Minibinder design against a bacterial type VI secretion protein

The target is a bacterial type VI secretion protein.

Target sequence: MANAAAADYYLEIEGIDGESTDQGHQGEIELNSWSWGESQVSTRGGGGGGAGKVSMQDFHFTMDTSKASPKLMLAVATGEHFKKATLVARKMENDRPQEYLVITLTDVMVSSYQIAGDGTGIVPTDQISLNFSKIEFEYKSQNPDGSAESVKTGWDLGKNKKI

Starting binder sequence: QRARLPGYDPEHQPQKAKRKAGYMNRAPIEKAMASHLVKALGMDPDEALAFVKRLFKEYKEKYGENSSDSDAAEFIYIEAVKRAAQ

Folding the sequences together gives this model.
């Protein structure tokens, strides 16, 4: 183990086993990094007063090559759909592990797969993008008094509406 | 609709006439998996292709031609890792 992580990211894709040995996330995919974003299409000057359409990026992540890799690689070519993928972000807060973010993707396809080595690591790094029809967030925080708060939101891309 | 179908559309992919499921050509999948083993594990390319062809055949003989190609690929990767650890 080259260094201790300050936060842990676990991704569970239904139908794809990873190599995590974590007690709460056994068999999930351990991620090195992830990203996702959205933007509003501007209609200023051209569209009048209507609401703009939200443009959402695919969900992107990196991981060390593992037994999940061949399934992800083949899924790009086959267009296989997976029912659900769930990311959990976990950090130490007040000396306790806290799963502060849960992202759930529905109706998932692997839109890209790339494998690369740079000669500095023992295991290559995979870069994967996931397309999906729905995304849901739960962001959890702990107040200074020890109480917990949660913010939940989501979006259904097929219906272009909040859920 | 970016990235959902980056030049690949399984619903409109033409199917070669007259092939039976038991005689389908797996060469593209085998080459992709062999290339993956070369990149992921440093296997010799000729050894990787031979290894993949043998294990795909064995997997399909054991679990049937309708078995999942992606499950077969996972199995082959695990076996390649075991081989590399010897």
């Amino acid at each position: 183990m080259a260094n201790a992580a300050a936060a842990d990211y676990y991704l569970e894709i239904e139908g794809i086993d990873g190599e995590s040995t974590d007690q709460g996330h056994q068999g999930e995919i351990e991620l090195n990094s992830w990203s996702w974003g959205e933007s509003q299409v501007s209609t200023r000057g051209g569209g009048g007063g209507g609401a703009g359409k939200v443009s959402m990026q695919d969900f992107h992540f990196t991981m060390d090559t593992s037994k999940a890799s061949p399934k992800l690689m083949l899924a790009v070519a086959t267009g296989e759909h997976f029912k659900k993928a769930t990311l959990v972000a976990r950090k130490m807060e007040n000396d306790r592990p806290q799963e502060y973010l849960v992202i759930t993707l529905t109706d998932v396809m692997v839109s890209s797969y790339q494998i690369a080595g740079d000669g500095t690591g023992i295991v290559p790094t995979d870069q994967i993008s996931l397309n999906f029809s729905k995304i849901e967030f739960e962001y959890k925080s702990q107040n200074p008094d020890g109480s917990a708060e949660s913010v939940k939101t989501g979006w259904d891309l097929g219906k272009n509406k909040k859920i | 609709q970016r990235a959902r179908l980056p030049g690949y559309d399984p619903e409109h992919q033409p199917q070669k006439a007259k092939r039976k499921a038991g005689y389908m050509n797996r060469a593209p999948i085998e080459k992709a998996m062999a290339s993956h083993l070369v990149k992921a594990l440093g296997m010799d390319p000729d050894e990787a292709l031979a290894f993949v062809k043998r294990l795909f055949k064995e997997y399909k003989e054991k679990y049937g031609e309708n078995s999942s190609d992606s499950d077969a690929a996972e199995f082959i990767y695990i076996e390649a890792v075991k081989r590399a650890a010897q």

None of these binders has been made or assayed, so every structure and every effect on binding is a prediction.

1. The mutation is A to G at position 40 of the binder, and predicted affinity decreases sharply. In the starting design, which serves as the template, A40 sits in helix 1 and only grazes target residues T65, I115 and P124. With glycine, the binder cannot be placed reliably on the target. Such light contacts hardly explain the loss, but glycine also makes a helix more flexible, which may unsettle this part of the binder.

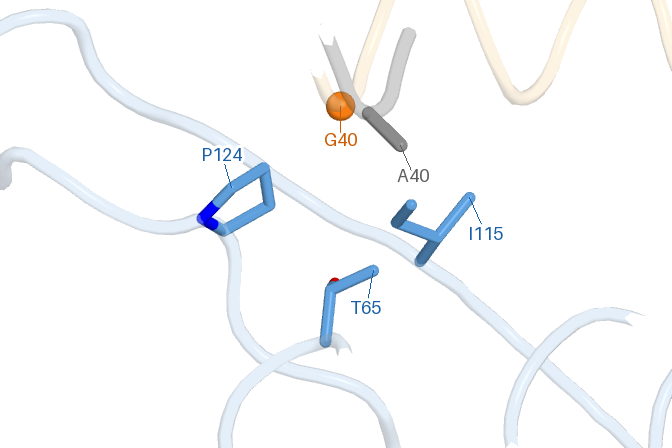
A to G at position 40 near target T65, I115 and P124, with the old side chain in gray, the new one in orange and target residues in blue. Only one of the repeated predictions is pictured each time, with dashes for its possible hydrogen bonds; only those that persist from model to model count as bonds in the text.

2. Changing D to N at position 71, in binder helix 3, is predicted to be harmless. The aspartate forms a salt bridge with K71 on a target helix, and the similarly sized asparagine hydrogen bonds to that same lysine. Elsewhere, binder M33 loses contact with target P70. A neutral polar partner for the lysine appears sufficient here, but with no gain the template stays as it is.

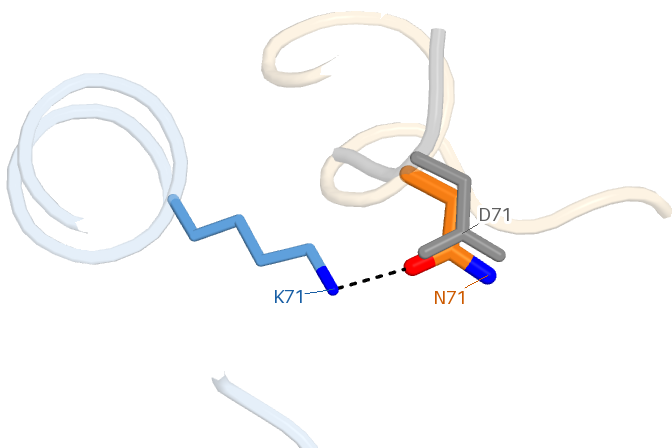
D to N at position 71, shown with target K71.

3. With E to Q at position 74, also in helix 3, the mutant is inferior by the score. Binder E74 lies against target K71 and forms a salt bridge with it, although it also comes close to the like charge of target D17. Glutamine hydrogen bonds to the backbone of target D17 and K67 and rests against K67 and K71. The salt bridge seems to be worth more than the new hydrogen bonds and the relief of repulsion together.

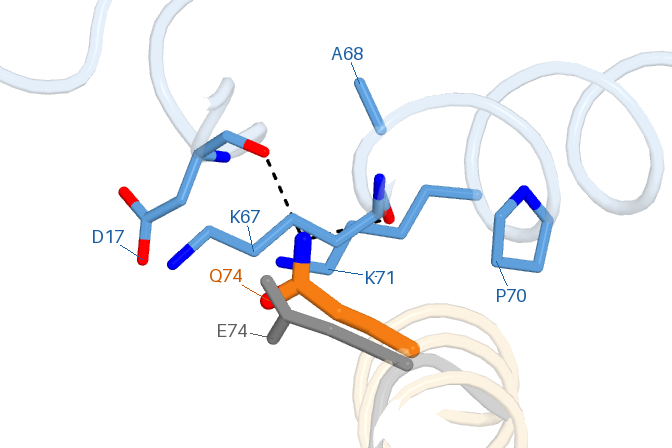
E to Q at position 74, among target D17, K67, A68, P70 and K71.

4. K to R at position 39, in helix 1, is predicted to be very harmful. Both side chains lie against I115 on a target strand, and both are positive. The visible difference is elsewhere, as binder H36 loses its hydrogen bond to target Y113. The broader tip of arginine may shift the local fit, though the contacts do not establish why the cost is so high.

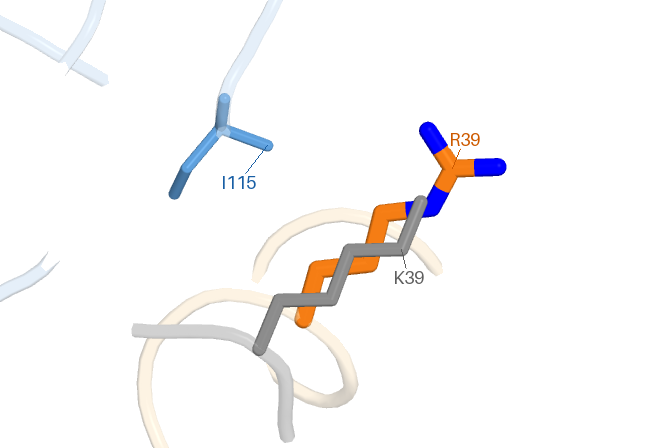
K to R at position 39, beside target I115.

5. Predicted affinity decreases for K to D at position 39. Aspartate keeps the contact with target I115, so the contacts alone give no explanation. One possibility is that the slender, flexible chain of lysine suits this hydrophobic neighbor better than either a short carboxylate or the bulkier arginine. Charge cannot be the whole story, since preserving it costs more than reversing it.

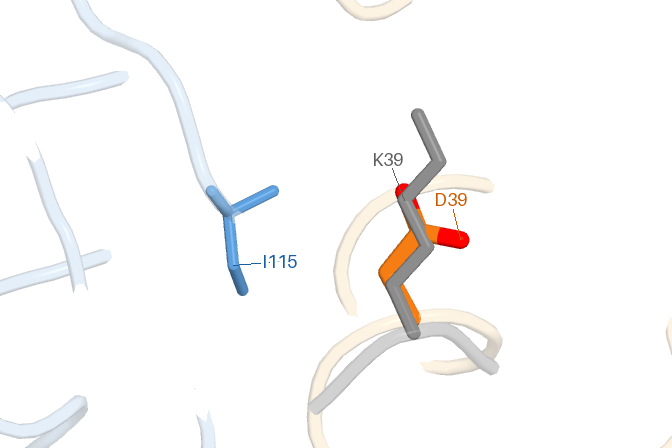
K to D at position 39, beside target I115.

6. The mutant with H in place of E at position 74 is far inferior by the score. The template's glutamate pairs with target K71, whereas the histidine mutant yields no dependable model of the complex. Histidine has no negative charge to offer the lysine, and its rigid ring is probably harder to accommodate than the flexible amide of glutamine.

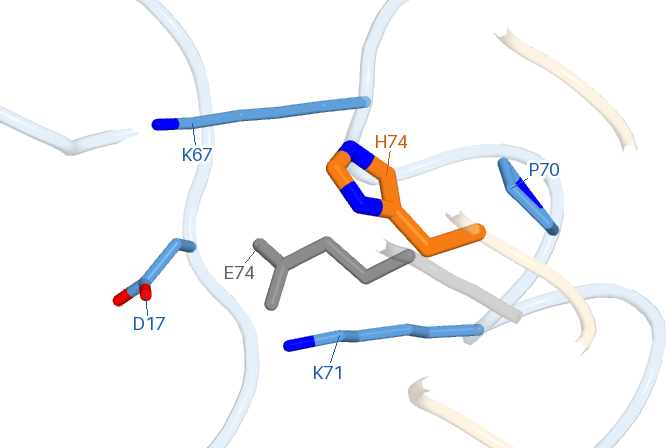
E to H at position 74, with target D17, K67, P70 and K71.

7. Mutating E to V at position 74 brings a large decrease in predicted affinity. How the binder sits on the target becomes uncertain. Valine is short and nonpolar, so it can neither replace the salt bridge to target K71 nor make the hydrogen bonds seen with glutamine. Its branching close to the backbone is also less favorable in a helix.

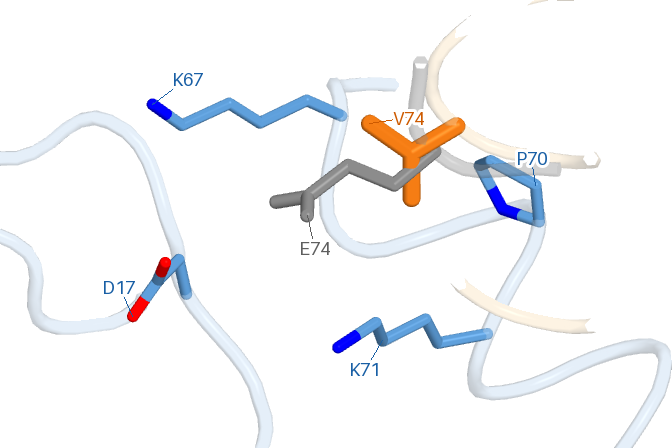
E to V at position 74, with target D17, K67, P70 and K71.

8. I to K at position 78, in helix 3, is predicted to be strongly harmful. The isoleucine rests against K67 in a target loop, plausibly using the hydrocarbon portion of that lysine as a hydrophobic surface. No trustworthy binding arrangement emerges for the mutant. It likely gives up this nonpolar contact while bringing positive charges together.

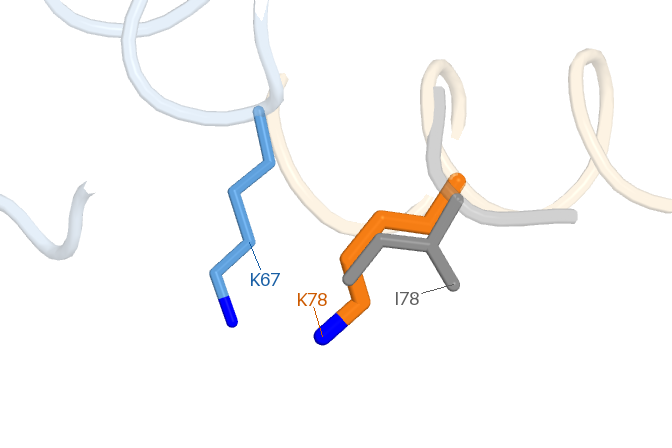
I to K at position 78, next to target K67.

9. For I to M at position 29, in helix 1, predicted affinity decreases steeply. Binder I29 makes a hydrophobic contact with L74 on the target helix, and with methionine the complex is no longer modelled with confidence. Both residues are nonpolar, so the cause may be shape: compact, branched isoleucine could fill this spot better than a longer, floppier chain.

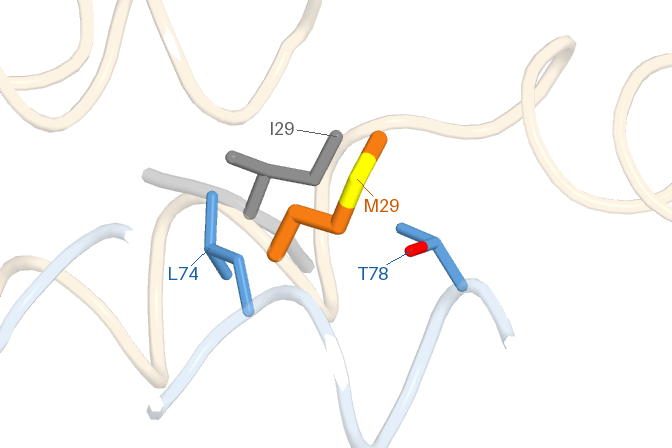
I to M at position 29, near target L74 and T78.

10. A mutant carrying D to Q at position 71 is markedly inferior by the score. The template's aspartate forms a salt bridge with target K71, while the glutamine mutant has no well-defined placement. Asparagine removes the same charge at no apparent cost, which points to length as the problem. Glutamine's extra methylene may carry its amide past the spot where it could meet the lysine.

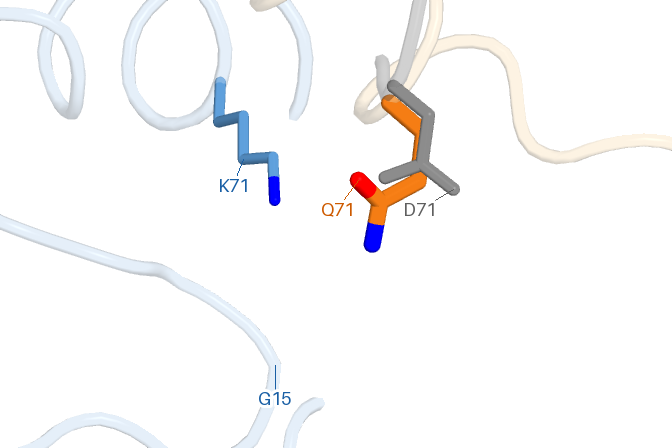
D to Q at position 71, with target G15 and K71.

11. A to V at position 73, in helix 3, is predicted to be helpful. The alanine only just reaches P70 and L74 on the target helix, whereas valine settles against both. Its added methyl groups appear to fill spare room over this hydrophobic patch, burying more nonpolar surface. This mutant becomes the template, and V73 is carried forward.

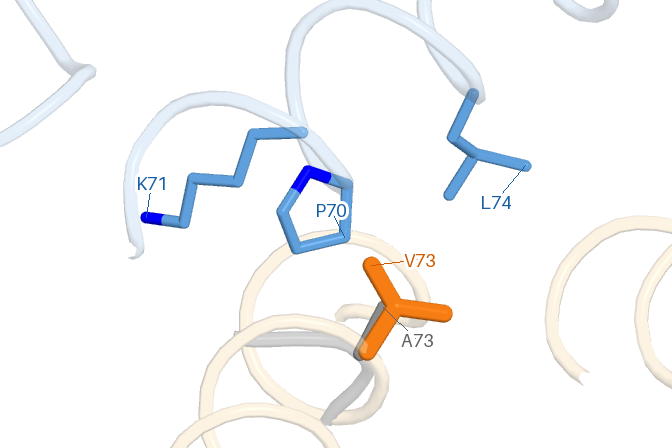
A to V at position 73, facing target P70, K71 and L74.

12. On the new template, E to I at position 74 makes predicted affinity decrease greatly. Glutamate still forms its salt bridge with target K71 in this background, and replacing it leaves the binding geometry unresolved. Isoleucine is larger than valine but equally unable to pair with a charge. Position 74 faces charged target residues, and seems to need quite different chemistry from its neighbor at 73.

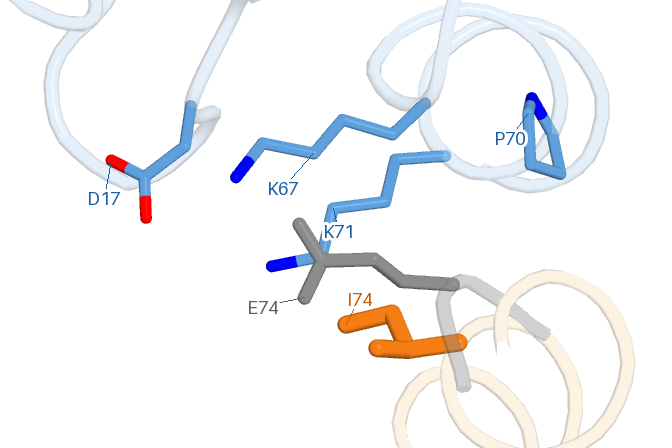
E to I at position 74, with the mutant laid onto the template's pose near target D17, K67, P70 and K71.

13. D to N at position 71, this time alongside V73, leaves predicted affinity essentially unchanged. Once again a hydrogen bond to target K71 takes the place of the salt bridge. Agreement across both backgrounds supports the idea that this position needs a short polar side chain, with the charge optional. The template retains D71.

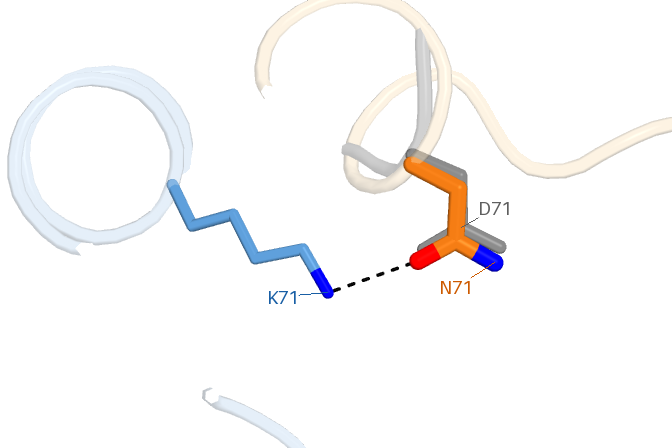
D to N at position 71 in the V73 background, shown with target K71.

14. Replacing H with N at position 36, in helix 1, is predicted to be severely harmful. In the template, the histidine lies against target M73 and Y113 and hydrogen bonds to the tyrosine. The asparagine mutant cannot be positioned with any certainty. Asparagine is smaller and strongly polar, so it may cover the methionine poorly and leave an amide in largely nonpolar surroundings.

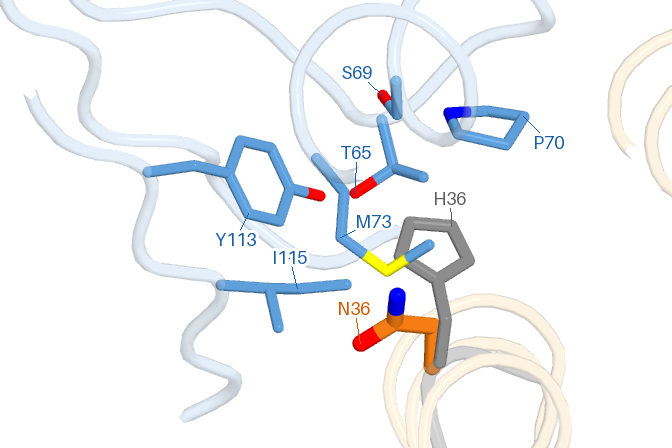
H to N at position 36, with the mutant laid onto the template's pose near target S69, P70, M73 and Y113.

15. With I to D at position 78, the mutant is much inferior by the score. Isoleucine lies snugly against target K67, but aspartate scarcely reaches it. Elsewhere, binder E74 gains a salt bridge to K67 and binder M33 gains contact with target M73, without making up the loss. Since both a positive and a negative residue fare badly at 78, its hydrophobic bulk is probably what matters, even beside a lysine.

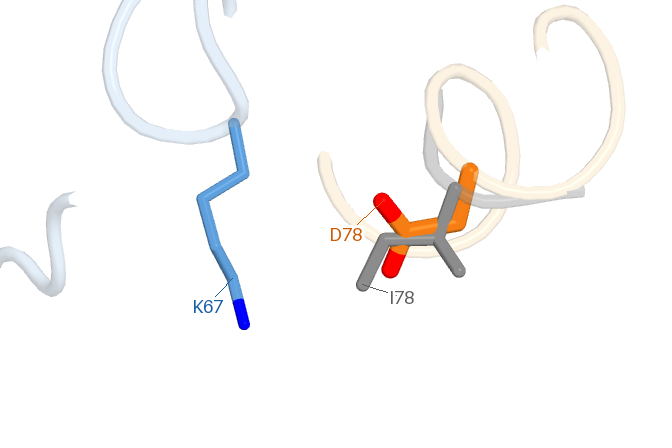
I to D at position 78, next to target K67.

16. Predicted affinity increases with H to L at position 36. Leucine gives up histidine's contact and hydrogen bond with target Y113, keeps the contact with M73, and also nestles against S69 and P70 on the target helix. Binder M33 now touches target M73 as well. Taken with the asparagine result, this suggests that nonpolar coverage of the helix matters more here than hydrogen bonding. The mutant becomes the template, carrying both L36 and V73.

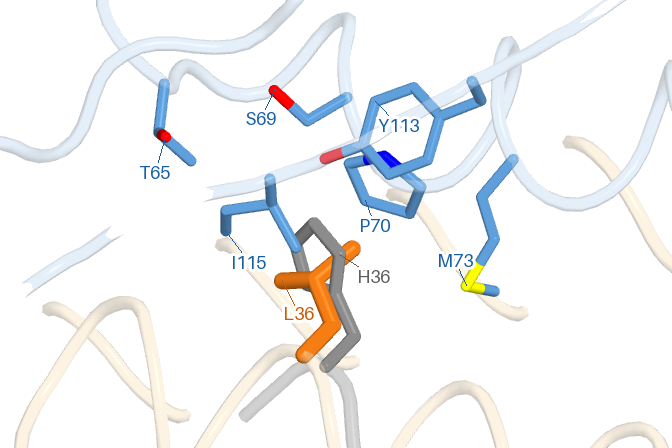
H to L at position 36, among target S69, P70, M73 and Y113.

17. E to M at position 74 is predicted to be highly harmful. The template's salt bridge to target K71 is no longer possible, and no reliable complex is obtained. Methionine is long, flexible and comfortable in a helix, so shortness or branching cannot explain all the losses at this position. What every replacement lacks is the negative charge.

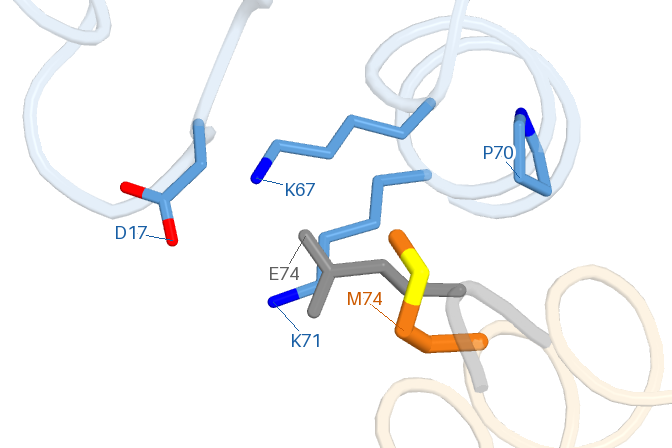
E to M at position 74, with target D17, K67, P70 and K71.

The best design overall is mutant 16, which combines A to V at position 73 with H to L at position 36. It is far superior to the starting design by the score, and its interface is modelled with confidence.

Final binder sequence: QRARLPGYDPEHQPQKAKRKAGYMNRAPIEKAMASLLVKALGMDPDEALAFVKRLFKEYKEKYGENSSDSDAVEFIYIEAVKRAAQ

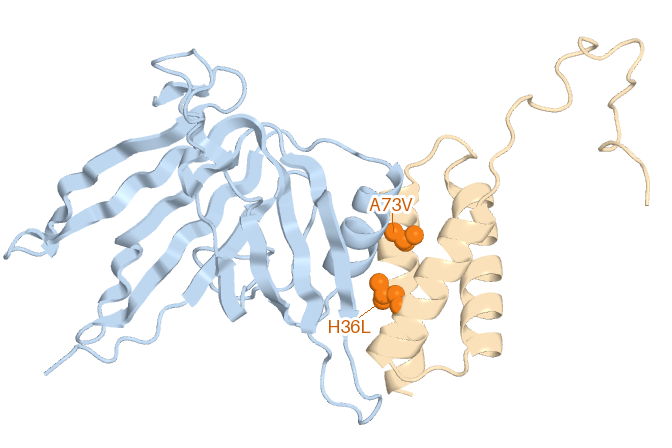
The whole final complex, with the target in pale blue, the binder in pale orange and the changed side chains, L36 and V73, as orange spheres.

For this target, the predictions favor close-fitting nonpolar side chains over the helix bearing P70, M73 and L74. Binder I29, A32, M33, L36 and V73 cover that surface, with leucine preferred at 36 and valine at 73. Next to it, binder Y77 spans target T65, S66, K67 and P70, and I78 supplies a hydrophobic contact with K67. Binder A32, M33 and Y77 are never mutated, so only their contacts speak for them.

Around target K71, which binder S70 also touches, the predictions favor polar partners of the right reach: glutamate at 74, despite the nearby target D17, and aspartate or asparagine at 71. Toward target I115, they favor keeping lysine at 39 and alanine at 40.

The changes they disfavor are removing the charge at 74, lengthening the side chain at 71, adding a charge at 78, and placing asparagine at 36, glycine at 40 or aspartate at 39. Even conservative swaps, I to M at position 29 and K to R at position 39, carry large predicted costs, so the shape of a side chain appears to count as well as its chemical class.